# A helical minibinder on the surface of GreA

The surface this binder covers on GreA, a bacterial transcription elongation factor from the Terrabacteria group, is a stretch of strands and loops with the start of a short helix alongside. It mixes aromatic rings, prolines and acidic side chains. The binder has 71 residues and lays its second helix across this surface.

The target sequence is MAKKIILTKEAREELNNEYRHLIDVERPEIIEKLQLARSQGDLSENADYDAARDRQAQIESRISEIESIFQNSIGAEESEDDSSKISIGCVVSFKEIETGFEGKVKIIGNIGADPMAEIPSVSNESPLGKALLGHSEGEEVNVASEEPYAIKILNFKR

The binder starts as SDEFQERLQEAFKLIMKSQGRPIAIEELKKRGMEITEENIKKEMVAFQESLLHLMFAMLKAERAEKKKANQ

In silico complex, binder last:
């Protein structure tokens, strides 16, 4: 049985900000730096390359640690049974208001993506994923995509 | 229309099955990202969401033409 970690709202926000920075900035930068170093020559005596490899391992380890924390955490302000709000892992049924399109999506984190699943996945970082997270059945939310749209949350399940 | 929507959904499923992985790999190469199964799957999910947004745009366009025809 997985042990739950209790996080305040502030702690969760700080971890999310660090997570975003690691994913959006540090991981791409170190990968690019390593690929450039490989393309430019002999790596056997390159201390800068070795340091970059060590940094990459630190970045990946921290990313994995944060993902584990989110998967196994609850908020300090939340009830022990906080099933009323959409979170990562939920399958959400929605209606796009302008077109009447009804669809289902599963909100995923950075681990366990299944793009070939029958129910399409959306990232918790994407416009649609961000719009759904933390909301409840019956709410109307605006999705801040390149062309914004509104949806109504019909229901969700874990 | 419901028929048009169903055709789009089926077409986008086929695009994901045939092109999703190749497009994801090309995007990773373009950005210098490591070609791992996890990175490929993440890029495929991103592509899938962009297809969803494209479908909304196409449905909106169809509704606009239908409204004009009914006036």
């Amino acid at each position: 049985m997985a042990k739950k970690i209790i996080l305040t709202k502030e702690a969760r926000e700080e971890l999310n900000n660090e997570y975003r920075h690691l994913i959006d900035v540090e991981r791409p930068e170190i990968i690019e730096k390593l690929q450039l170093a490989r393309s430019q020559g002999d790596l056997s005596e390159n201390a800068d390359y070795d340091a970059a490899r060590d940094r990459q391992a630190q970045i990946e380890s921290r990313i994995s640690e944060i993902e584990s924390i989110f998967q196994n955490s609850i908020g300090a302000e939340e009830s022990e049974d906080d099933s009323s709000k959409i979170s990562i892992g939920c399958v959400v049924s929605f209606k796009e208001i302008e077109t009447g399109f009804e669809g289902k999506v599963k909100i995923i984190g950075n681990i366990g993506a299944d793009p070939m699943a029958e129910i399409p996945s959306v990232s918790n970082e994407s416009p649609l994923g961000k719009a759904l997270l933390g909301h409840s059945e019956g709410e109307e939310v605006n999705v801040a995509s390149e062309e914004p749209y509104a949806i109504k949350i019909l229901n969700f399940k874990r | 229309s419901d028929e048009f929507q169903e055709r789009l959904q089926e077409a986008f499923k086929l695009i994901m099955k045939s092109q999703g992985r190749p497009i994801a790999i090309e995007e990773l190469k373009k950005r210098g990202m490591e070609i791992t199964e996890e990175n490929i799957k993440k890029e495929m999910v991103a592509f899938q969401e962009s297809l969803l947004h494209l479908m909304f745009a196409m449905l909106k366009a169809e509704r606009a033409e239908k409204k004009k025809a009914n006036q």

Everything here is in silico: the structures are modelled, and the rankings are predictions of binding from a computed assessment of the interface. Each variant is built on the incumbent, the best design so far, and compared with it. Substitutions are always in the binder.

## Along the binder's helices

The first variant combines M16→W, E49→G and F56→Y, and it ranks far lower. In the incumbent, M16 only grazes the target's P115 and M116, E49 hydrogen-bonds to its S126 and L128 backbone, and F56 rests against its E96, F101 and Y149. The variant has no reliable docked position. Glycine gives up those hydrogen bonds and tends to destabilize helices, so it is a suspect, but any of the three could be responsible.

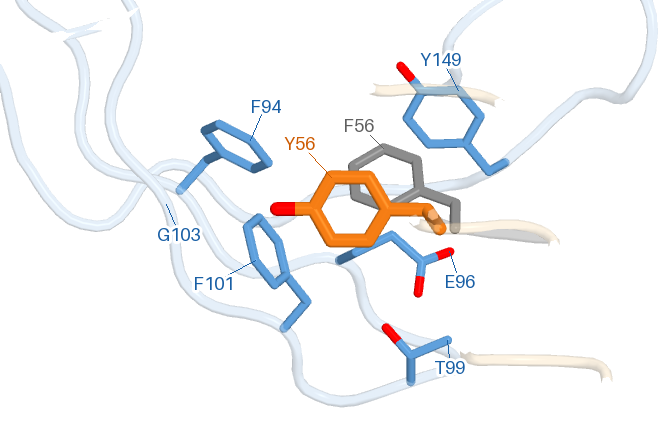
F56→Y, laid onto the earlier pose, near target E96, F101 and Y149, with the old side chain gray, the new one orange and target residues blue. In every panel, a dashed line is a polar contact in that particular model; the text follows the consensus of the predictions, so the two can differ.

With G32→Q, V45→L and L59→Y together, the design ranks lower. The backbone of G32 had bonded to the target's Q35, V45 sat among its I108, P115, S121 and V122, and L59 lay against its T99 and F101. Every replacement is larger, so crowding is conceivable, but the placement is too uncertain to tell.

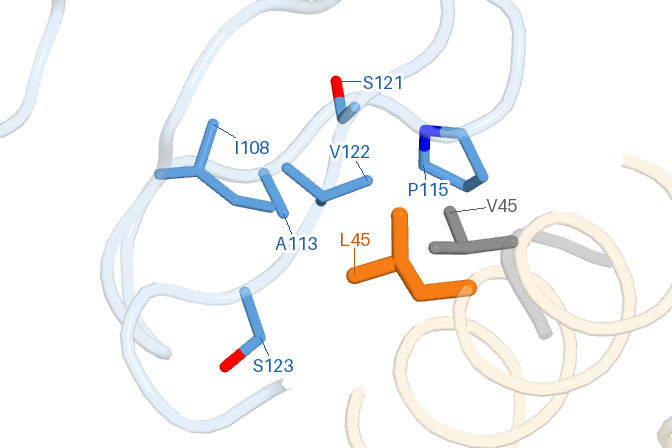
V45→L among target I108, P115, S121 and V122.

K41→L on its own also ranks lower. The lysine lies against the target's P115, a contact that leucine might seem well suited to make. Yet the model finds no convincing pose, and the old contact offers no explanation.

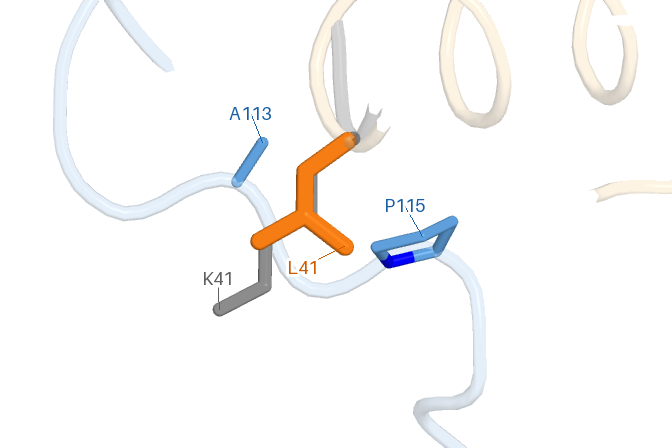
K41→L, laid onto the earlier pose, beside target A113 and P115.

H53→N lowers the ranking too. Histidine both leans on the target's Y149 and hydrogen-bonds to it, whereas asparagine hardly reaches it. Farther away, the binder's V45 loses the target's P115, and E49 loses its bond to the L128 backbone. A ring that offers both a flat face and a polar atom probably helps seat the whole helix.

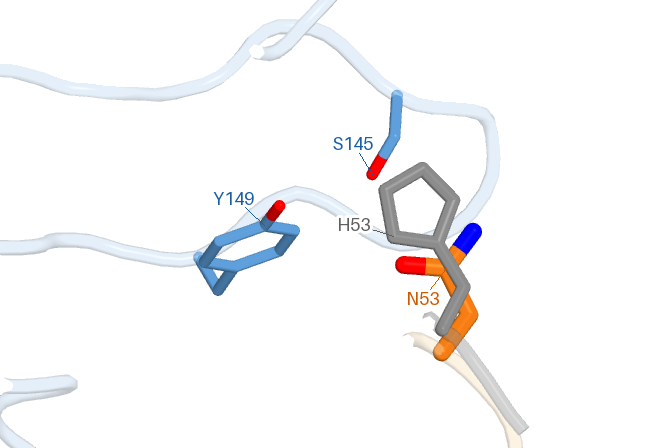
H53→N near target S145 and Y149.

Next comes R63→F, which ranks lower. Arginine lies along the target's T99 and donates a hydrogen bond to its backbone. Phenylalanine cannot donate one, which may matter at this polar loop, though without a trustworthy pose we cannot see where it goes.

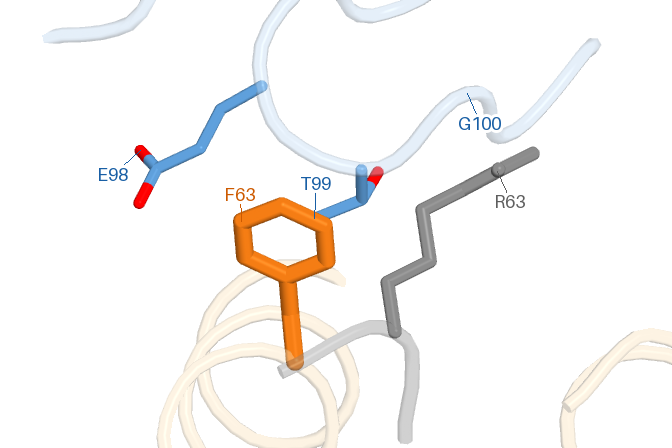
R63→F beside target E98, T99 and G100.

Q48→E ranks far lower. Glutamine touches the target's P120 and hydrogen-bonds to the backbone at P115 and S121, while the glutamate variant cannot be placed with confidence. The shape is almost the same, but a donor has become a negative charge. Backbone carbonyls and the target's nearby E118 would plausibly disfavor that. We still hold the starting design.

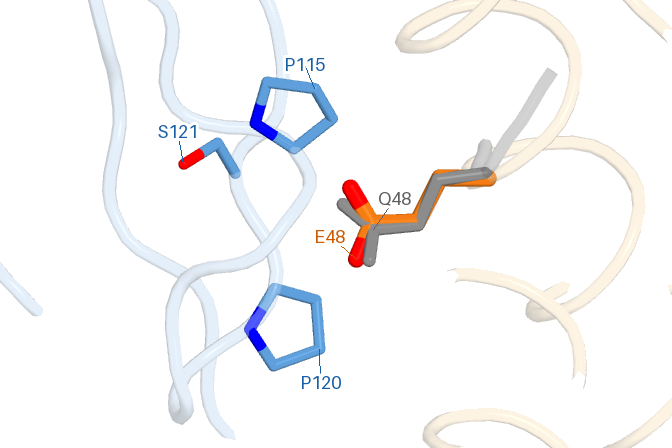
Q48→E near target P115, P120 and S121.

## The strands and the loop beside them

F56→I ranks higher and becomes the incumbent. Isoleucine meets the same target residues as phenylalanine: E96, F101 and Y149. Around it, the binder's H53 gains the target's S145, and K60 bonds to the P148 backbone. Meanwhile Q48 loses its bond to the target's S121, and R63 lets go of T99. My inference is that a more compact hydrophobic group lets the helix settle differently against the strands.

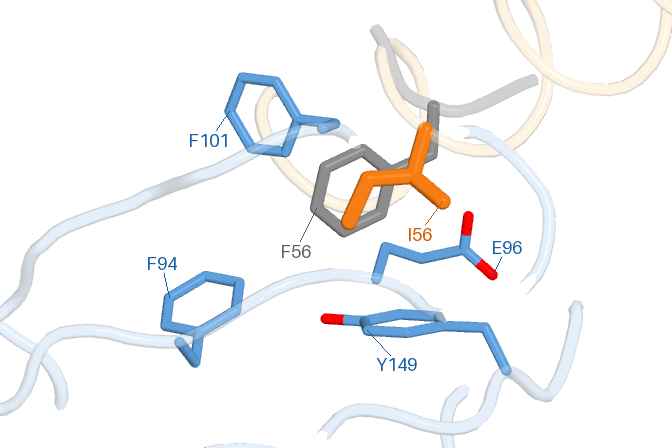
F56→I among target F94, E96, F101 and Y149.

The combination K42→L, Q48→S and K66→R ranks higher again, and all three are carried forward. Leucine stays against the target's N110, without lysine's hydrogen bond to that backbone. Serine gives up glutamine's contacts with the target's P115 and P120, and position 66 has no lasting contact before or after. What appears is a new foothold: the binder's E38 forms a salt bridge with the target's R62, touches I69 and bonds through its own backbone to E65. That may underlie the gain, but we cannot credit any single substitution.

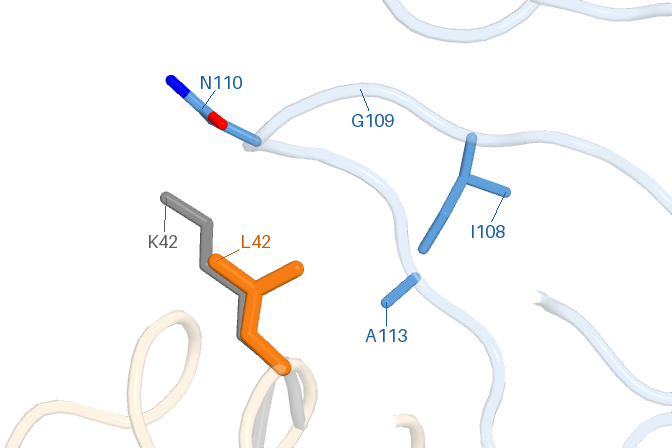
K42→L near target I108, G109, N110 and A113, with the old binder laid onto the new pose.

## Where the target's long helices meet the loop

With K41→I, the ranking falls far lower. This may surprise you, because the lysine sits close to the like-charged R62 of the target, and isoleucine keeps its contacts with A113 and P115. However, the binder's E38 loses the target's R62, E65 and I69, and a new salt bridge from binder K13 to target E118 evidently does not compensate. Since leucine also ranks lower here, lysine's flexibility or charge may help position this end of the helix.

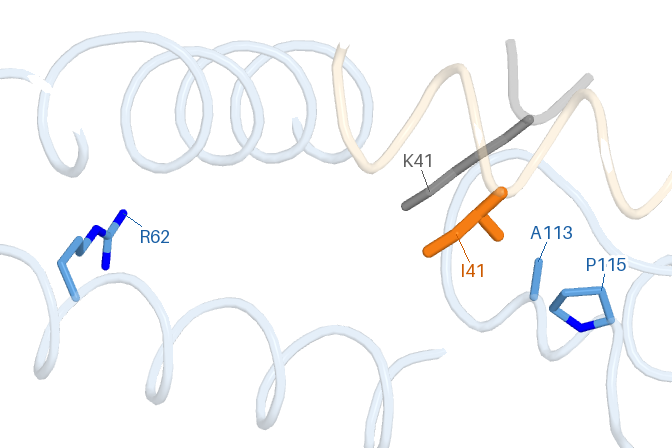
K41→I near target R62, A113 and P115.

E38→Y ranks about level, so glutamate stays. Glutamate engages the target's R62, E65, I69, I111 and G112. Tyrosine instead lies against its Y19, R20 and N110, and hydrogen-bonds to N16 and the N110 backbone. The binder's T36 and the backbones of residues 37 and 38 reach the target's D24, while K41 leaves R62 and A113. One set of contacts seems to be traded for another of similar worth.

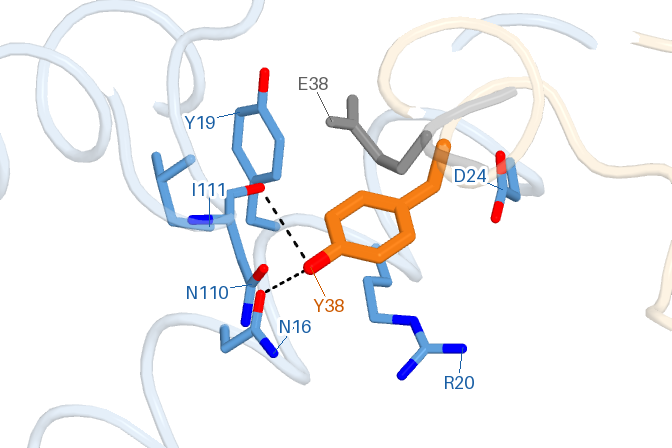
E38→Y near target N16, Y19, R20, D24 and N110, with the old binder laid onto the new pose.

## The hollow around P115

V45→L, this time alone, ranks lower. Valine nestles among the target's I108, P115, S121 and V122, whereas leucine picks up A113 and loses V122. The hollow appears to suit a short, branched side chain better than a longer one. That fits the earlier variant containing this substitution, without showing that it caused that drop.

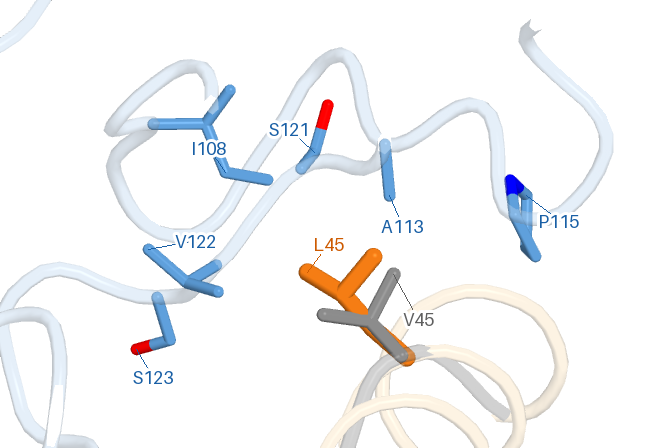
V45→L with target I108, A113, P115, S121 and V122.

M44→A ranks far lower. Both side chains touch the target's P115, though alanine has much less surface to offer. The binder's E38 loses its backbone bond to the target's E65, while L42 gains A113 and K60 gains a salt bridge to E96. Methionine's length probably helps cover the proline, but the contacts alone hardly account for so large a fall.

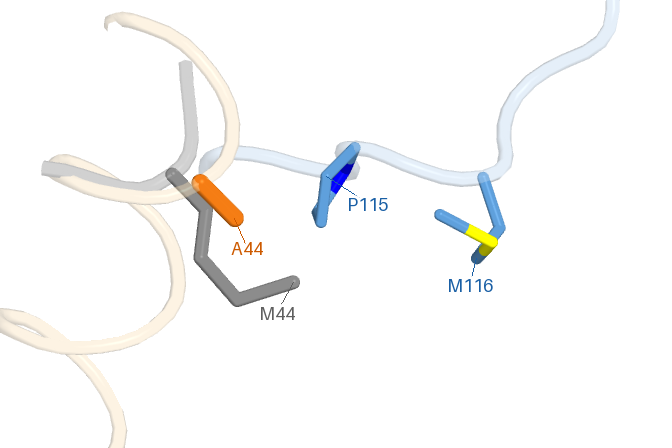
M44→A beside target P115 and M116.

## The acidic edge and F101

When we make K60→F, the design ranks far lower. Phenylalanine still lies against the target's E98 and T99, but it forfeits lysine's salt bridge to E98 and hydrogen bond to the P148 backbone. The binder's V45 also loses the target's I108. The likely lesson is that this acidic edge calls for a positive hydrogen-bond donor, and that bulk cannot stand in for one.

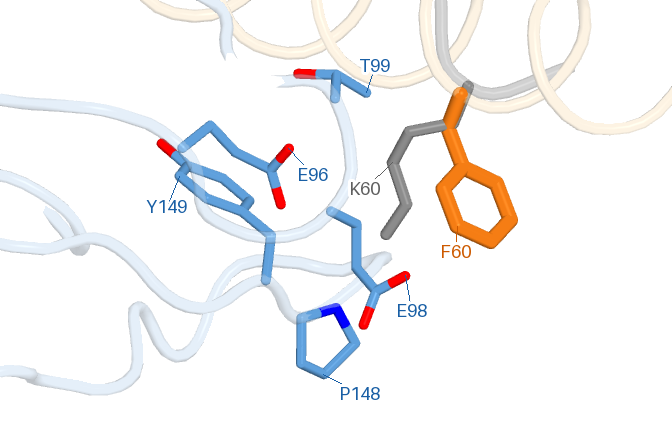
K60→F near target E96, E98, T99 and P148.

Together, E37→H, A57→N and R63→Y rank lower. Position 37 loses its backbone bond to the target's E65 and no longer holds any consistent contact. Asparagine keeps alanine's contact with the target's E147 and adds a bond to its backbone. Tyrosine touches the target's T99, as arginine once again does in the incumbent. An aromatic at 63 has now featured in two declines, but here the cause cannot be isolated.

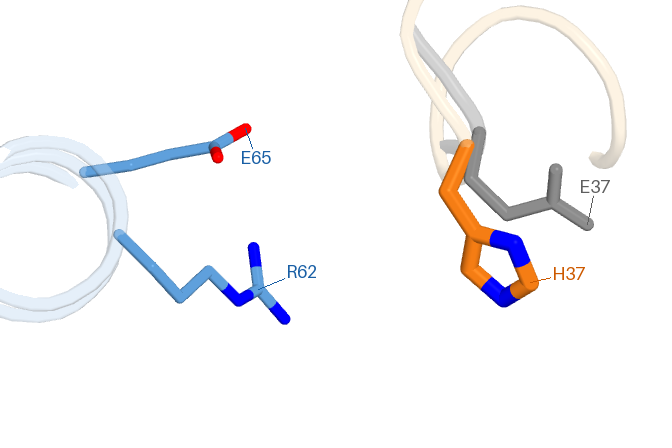
E37→H near target R62 and E65.

M55→W ranks far lower. Methionine and tryptophan both rest against the target's F101, but with tryptophan the binder's Q5, on the first helix, loses its own contact with that ring. The rigid indole may crowd a spot that the two helices share, where flexible methionine can adapt.

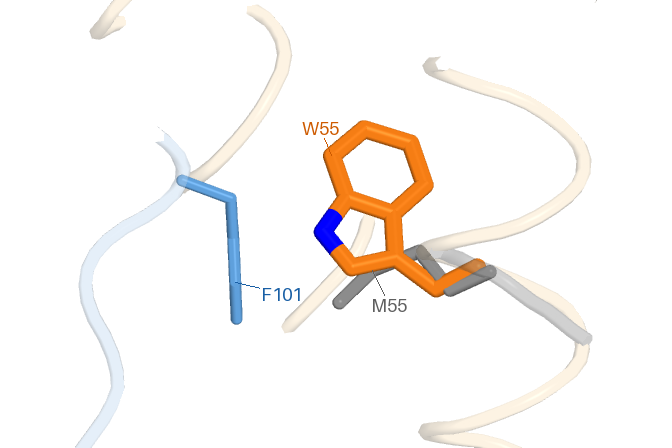
M55→W against target F101.

## The rim from P115 to P120

S48→R ranks higher and takes over as incumbent. Serine makes no sustained contact, whereas arginine stretches along the target's P120 and hydrogen-bonds to the backbone at P115 and A117. Consider everything we have seen at this position: glutamine donates bonds, serine is tolerated alongside other substitutions, and glutamate ranks far lower. The loop seems to do without a partner more easily than it accepts an acid, and to reward a long, positive donor.

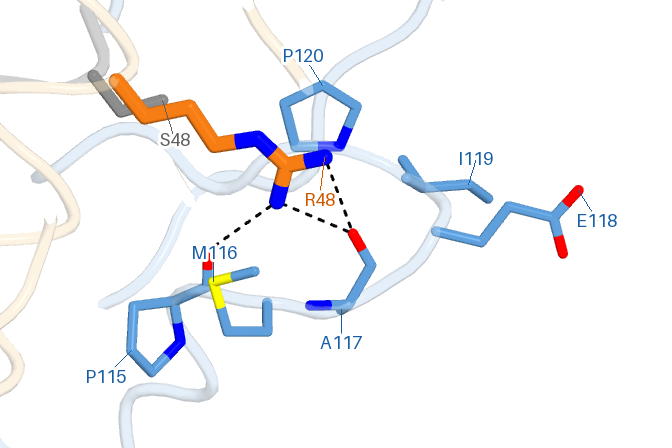
S48→R alongside target P115, A117, E118 and P120.

K17→R leaves the ranking essentially unchanged, and lysine is kept. Either side chain only brushes the target's M116, so a swap that preserves the charge probably has little to act on.

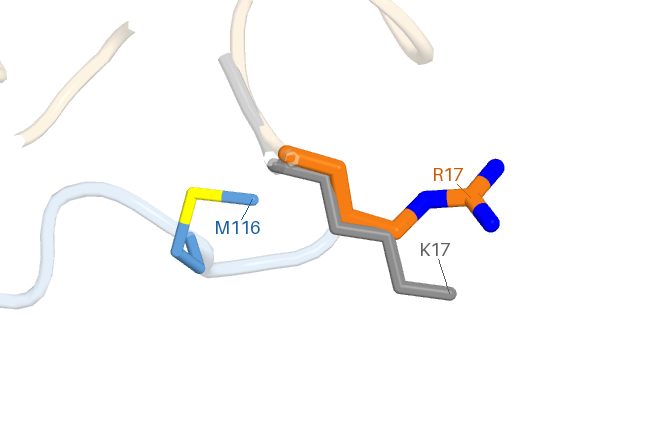
K17→R near target M116.

## The interface as a whole

The best design overall is the S48→R variant. Relative to the start it carries K42→L, Q48→R (by way of serine), F56→I and K66→R. It ranks far higher than the starting design, and its interface is predicted with confidence.

Its sequence is SDEFQERLQEAFKLIMKSQGRPIAIEELKKRGMEITEENIKLEMVAFRESLLHLMIAMLKAERAERKKANQ

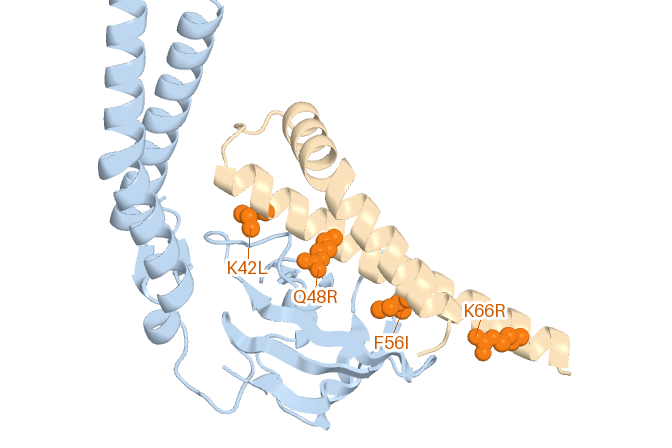
The whole final complex, with the target pale blue, the binder pale orange and the side chains that differ from the start as orange spheres.

So what does this target want? The predictions favor a helix with closely fitted hydrophobic side chains and polar partners at the edges. At the target's P115, that means a short valine at binder position 45 and a long methionine at 44, with lysine at 41 and arginine at 48 reaching the loop's backbone. Around the target's F101 and Y149, they favor methionine at 55, compact isoleucine at 56 and histidine at 53. The binder's L52 and L59 also cover F101, and its E49 bonds to the target's S126 and L128, though none of these is tested alone.

At the target's acidic E98, the predictions favor lysine at binder position 60 and arginine at 63. At the other end of the helix there is more freedom, since glutamate and tyrosine at 38 do about equally well with different partners.

The choices they disfavor are an acid at 48, leucine or isoleucine at 41, extra bulk at 45 or 55, alanine at 44, asparagine at 53, and phenylalanine in place of the positive side chains at 60 and 63.